A minibinder for a TetR/AcrR family regulator from Oceanospirillaceae

The site on this TetR/AcrR family transcriptional regulator from Oceanospirillaceae posed a problem of mixed chemistry. Valines, a proline and a glycine offered nonpolar surface, interspersed with tyrosines, small polar residues and positively charged side chains. A binder had to cover the nonpolar groups without leaving their polar neighbours cut off from both water and a partner. All structures and binding effects here were model predictions, and experiments might show something different.

Target sequence: MARPAEFDRKEVLDKAMKVFWRTGYTATSVTDLVNATDLKPGSIYGAFNSKRGLFLEVIDAYANNSLTRIQHCMEQRDSAIESIHLFFSRMTEEISCDTIGKGCLMINTLLELATEDDEVRERVTQYLNQIEHHLYLTLEKGRLNGELQPDTDTESLAKMLMTGIWGLRVLSTTRPDPSVYPGVVSHLLSAIPAIH

Starting binder sequence: STDAAKALLEELYAQGILTREQVDRLVALVEENADDYTESDVDQIQILIYEAQDLAMDGVMTNQQAYEKLEADMKKFEARFLAENPQ

The starting binder met the target through helix 3. Its Glu39 formed a salt bridge with target Lys40, while its Asp43, Ile47, Tyr50 and Glu51 together covered target Val30, Val34, Pro41, Gly42 and Tyr45. Further along, binder Asp54 and Asp58 hydrogen-bonded to target Tyr45 and Tyr25, respectively. Each trial altered the running best, initially this design, and was compared with it.

Trial 1. Changing aspartate 3 to proline and glutamate 39 to lysine was predicted to weaken binding. Position 3, in helix 1, had no lasting target contact in either form. Position 39 lost its salt bridge to target Lys40, and the charge reversal was a plausible cause, though an effect of proline on the helix could not be excluded. Neither substitution was kept.

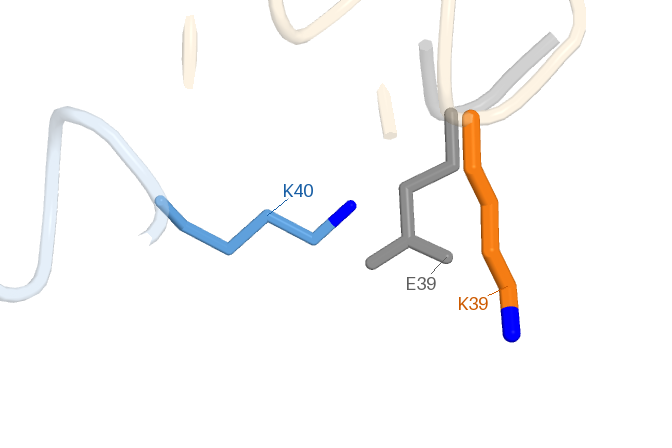
Glutamate 39 to lysine beside target Lys40, with the old side chain in gray, the new one in orange and the target in blue. Dashes in these pictures mark polar contacts in a single prediction; a bond that most other predictions lack is treated as absent in the text.

Trial 2. With alanine 7 to glutamine and aspartate 54 to serine, predicted affinity fell sharply. Position 7, in helix 1, stayed out of the interface. Binder Ser54 rested against target Lys51 but lacked the aspartate's hydrogen bond and packing with target Tyr45, perhaps because it was too short. The two effects were not separated, and the pair was dropped.

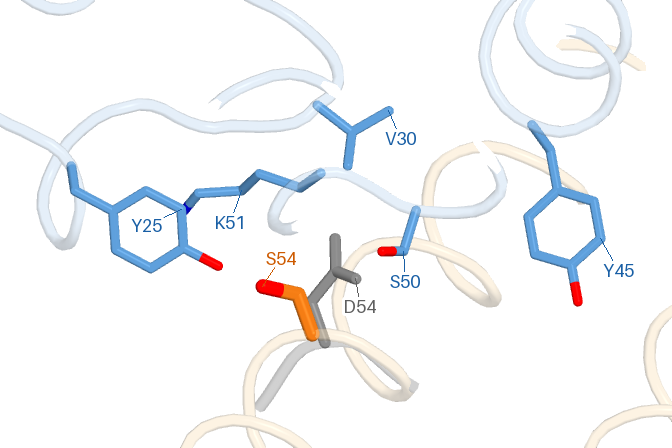
Aspartate 54 to serine, with target Tyr45, Lys51 and nearby residues.

Trial 3. Substituting glutamate 68 to aspartate and glutamate 78 to glutamine left predicted affinity about the same. Neither helix 4 position engaged the target before or after, which probably explained the tolerance. The starting design remained the running best.

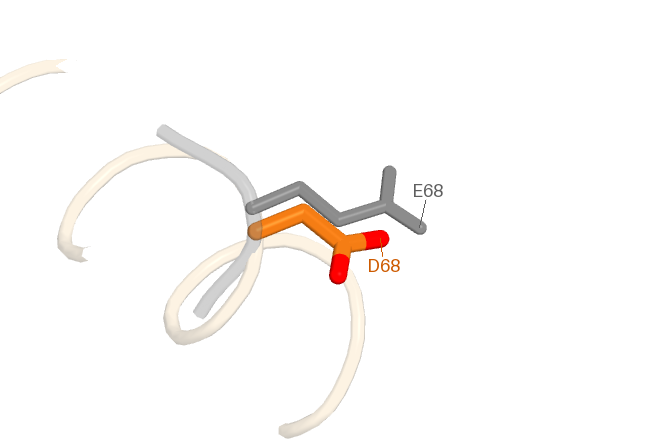
Glutamate 68 to aspartate, with no target residue close enough to draw.

Trial 4. Isoleucine 47 to alanine was predicted to impair binding. From helix 3, the isoleucine had reached target Val30, Val34 and Pro41, whereas alanine reached only Val30. Binder Asp58 also lost its packing against target Tyr25. New contacts, from binder Gln46 to target Pro41 and from binder Asp54 to the target Lys51 backbone, apparently could not repay the lost nonpolar coverage. Isoleucine stayed.

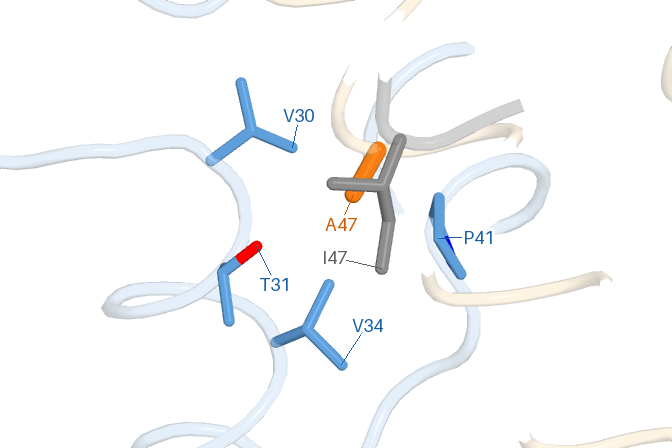
Isoleucine 47 to alanine, with target Val30, Thr31, Val34 and Pro41.

Trial 5. Glutamine 15 to lysine and methionine 57 to leucine were together predicted to improve binding. Neither original residue had a steady target contact. Lys15 in helix 1 now grazed target Asn49, and Leu57 in helix 3 brushed target Ser50. Binder Asp54 also gained packing and a backbone hydrogen bond with target Lys51, suggesting that helix 3 sat more snugly. Neither substitution could be credited alone, and both entered the new running best.

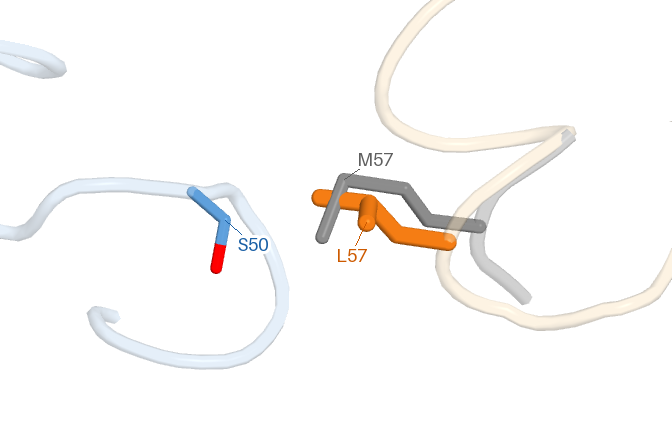
Methionine 57 to leucine beside target Ser50.

Trial 6. Aspartate 58 to tryptophan was predicted to weaken binding greatly. The aspartate, on helix 3, had lain against target Tyr25 and hydrogen-bonded to it. The variant could not be placed reliably on the target, so its contacts were unknown, but a bulky indole was probably a poor replacement for a compact hydrogen-bond acceptor. It was discarded.

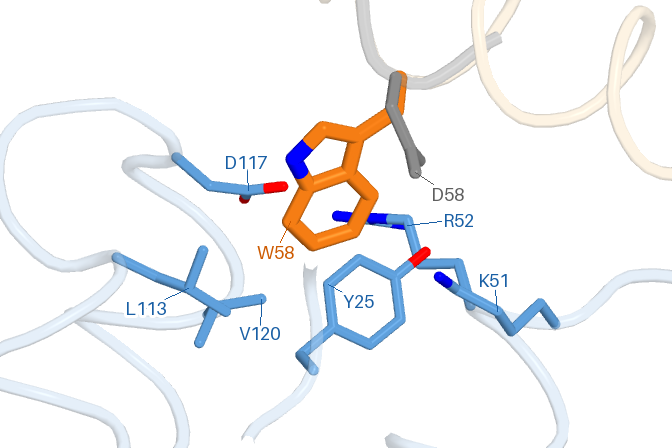
Aspartate 58 to tryptophan, with target residues including Tyr25, Lys51 and Arg52.

Trial 7. After methionine 61 to leucine, predicted affinity was essentially unchanged. The substitution exchanged similar nonpolar side chains in a binder loop, where neither held a contact with the target. It was not carried forward.

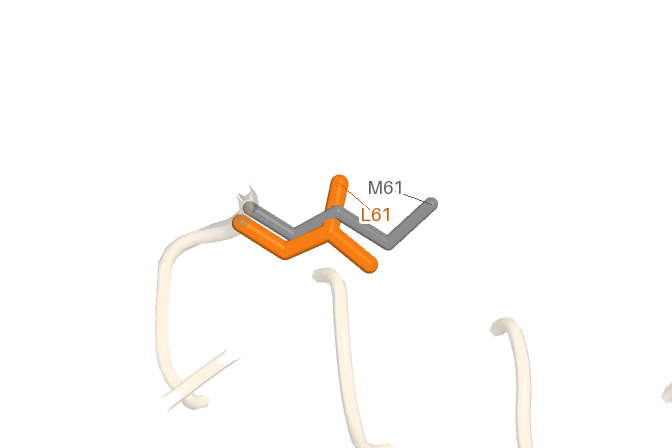
Methionine 61 to leucine, with no target residue within drawing range.

Trial 8. Combining glutamate 39 to tryptophan with glutamine 46 to leucine lowered predicted affinity. On helix 3, Trp39 gave up the salt bridge to target Lys40 and found no replacement. Binder Gln46 had lightly touched target Pro41 and Gly42, while leucine brushed only Pro41. As in trial 1, the lost charge pair was a likely contributor, but it was not isolated. Both substitutions were set aside.

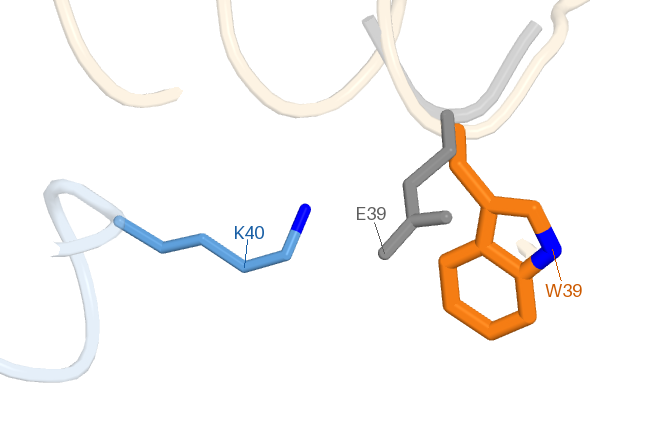
Glutamate 39 to tryptophan beside target Lys40.

Trial 9. Aspartate 54 to phenylalanine was predicted to impair binding severely. The aspartate had nestled against target Tyr45 and Lys51, hydrogen-bonding to the tyrosine and to the lysine's backbone. No dependable arrangement emerged for the variant. A phenyl ring could supply neither bond and may also have been too large, so the running best stood.

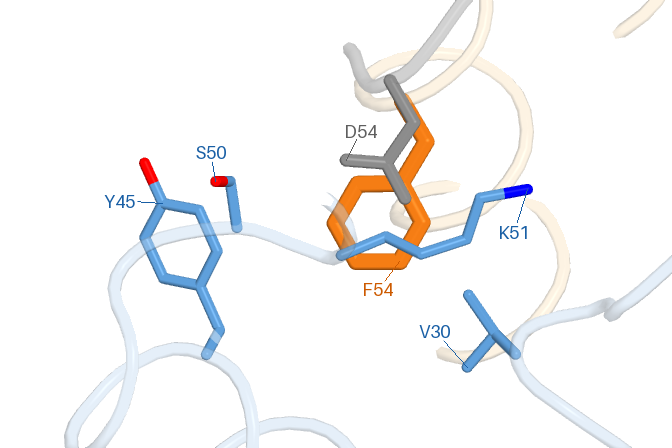
Aspartate 54 to phenylalanine among target Val30, Tyr45, Ser50 and Lys51.

Trial 10. With leucine 57 to phenylalanine, predicted affinity fell. The light contact with target Ser50 disappeared, and binder Asp54, one helical turn away, stopped packing against target Lys51. Since that packing was also absent with methionine in the starting design, the compact leucine may have helped this stretch settle. Leucine was retained.

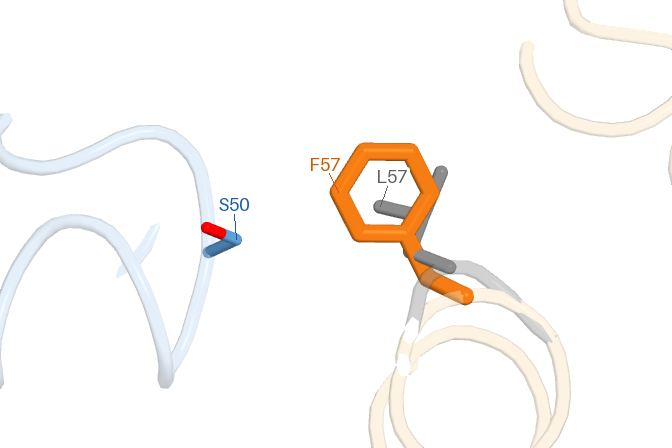
Leucine 57 to phenylalanine beside target Ser50.

Trial 11. Aspartate 43 to glutamate with tyrosine 50 to isoleucine brought a large fall in predicted affinity. Both lay in helix 3. Glu43 preserved the aspartate's contact with target Pro41 and the salt bridge it made to target Lys40 in the running best. Ile50 still met target Val30, Pro41 and Tyr45 but missed Gly42, and binder Asp54 lost both its hydrogen bond and its packing with Tyr45. Binder Lys15 gained a hydrogen bond to the target Asn49 backbone. The broad tyrosine ring may have helped seat the helix, although the paired change left this uncertain. Neither was kept.

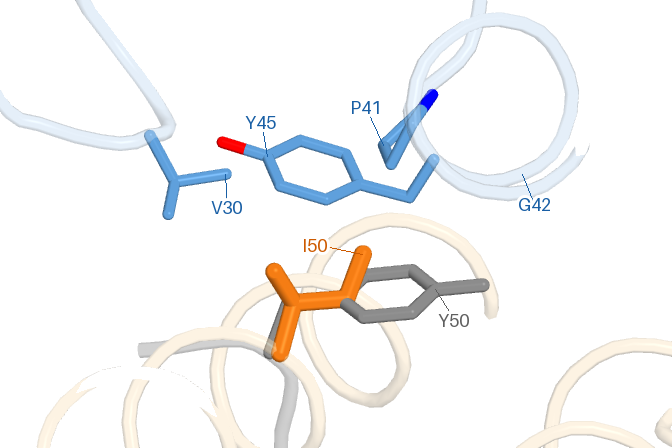
Tyrosine 50 to isoleucine, with target Val30, Pro41, Gly42 and Tyr45.

Trial 12. Aspartate 54 to asparagine was predicted to weaken binding markedly. The amide kept the hydrogen bond to target Tyr45 and the packing against target Lys51, but lost the Tyr45 packing and the Lys51 backbone bond. A new hydrogen bond from binder Glu51 to the target Val30 backbone did not compensate. Alongside serine and phenylalanine, this close match in size suggested that the charged carboxylate itself mattered. Aspartate remained.

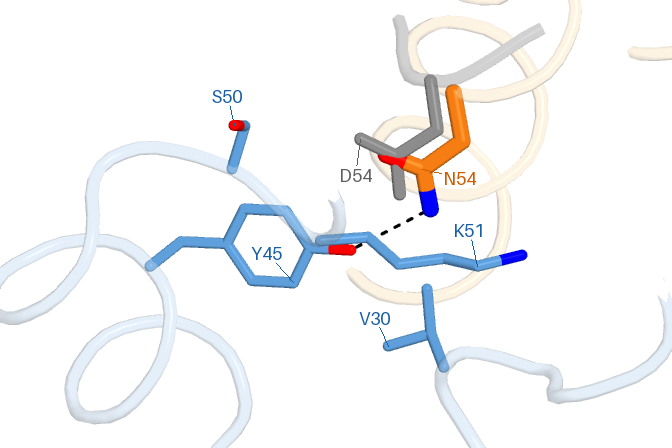
Aspartate 54 to asparagine among target Val30, Tyr45, Ser50 and Lys51.

Trial 13. On changing aspartate 58 to serine, predicted affinity fell steeply. The hydrogen bond and packing with target Tyr25 vanished, as did the bond from binder Asp54 to the target Lys51 backbone. With both a small and a large replacement faring poorly, the position seemed to need aspartate's particular reach or charge. The substitution was dropped.

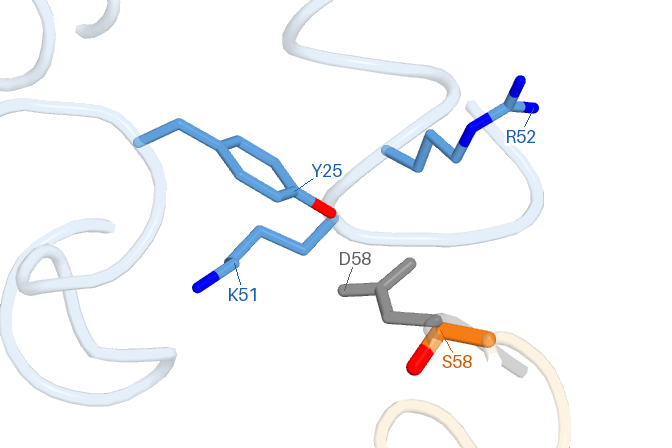
Aspartate 58 to serine, with target Tyr25, Lys51 and Arg52.

Trial 14. Leucine 8 to alanine was predicted to strengthen binding greatly. This helix 1 position had no persistent target contact in either form, so its own contacts did not explain the result. Elsewhere, binder Lys15 gained hydrogen bonds to the side chain and backbone of target Asn49, and binder Gln46 settled against target Pro41. The smaller side chain may have let the helices shift slightly. This variant became the running best.

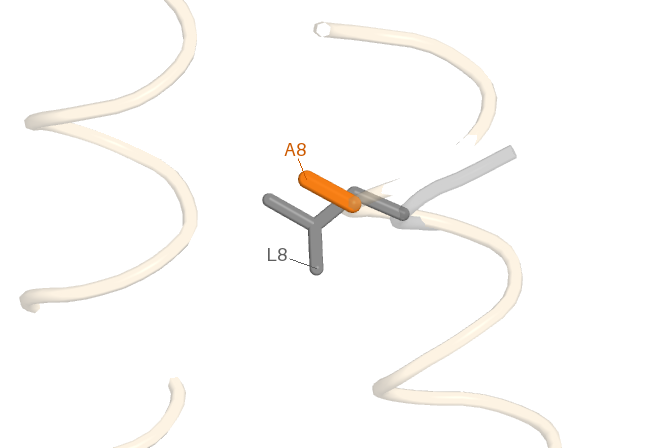
Leucine 8 to alanine, with no target residue near enough to show.

Trial 15. Glutamate 51 to arginine was predicted to impair binding heavily. The glutamate, on helix 3, had packed against target Val30, which arginine only skimmed. Besides that lost contact, a positive charge may have suited this lysine- and arginine-bearing site poorly. Glutamate was kept.

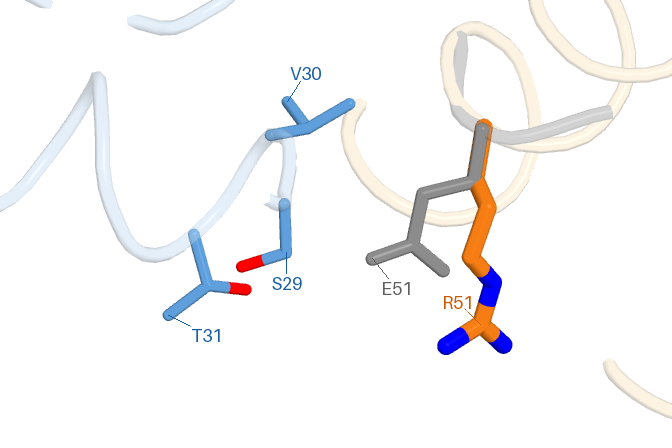
Glutamate 51 to arginine, with target Ser29, Val30 and Thr31.

The best design overall came from trial 14 and carried leucine 8 to alanine, glutamine 15 to lysine and methionine 57 to leucine. It was predicted to bind far better than the start, and its interface was modelled with confidence.

Final binder sequence: STDAAKAALEELYAKGILTREQVDRLVALVEENADDYTESDVDQIQILIYEAQDLALDGVMTNQQAYEKLEADMKKFEARFLAENPQ

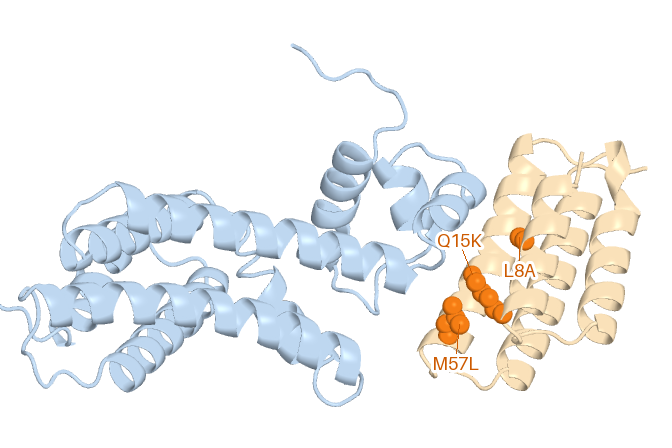
The final complex, with the target in pale blue, the binder in pale orange and side chains that differ from the start as orange spheres.

For this target, the predictions favored an acidic binding helix with a nonpolar middle. The clearest preferences were for binder Asp54 against target Tyr45 and Lys51, binder Asp58 against target Tyr25, and a substantial aliphatic side chain such as Ile47 over target Val30 and Pro41. Glutamate was strongly preferred to arginine at binder position 51. Paired substitutions gave more tentative support to binder Tyr50 across target Pro41, Gly42 and Tyr45, binder Glu39 beside target Lys40, and binder Lys15 at target Asn49. Around that interface, the predictions favored alanine over leucine at binder position 8 and leucine over phenylalanine at 57. They argued against reversing the helix's negative charges, trimming its nonpolar middle, or replacing Asp54 or Asp58 with neutral side chains, whether small or bulky.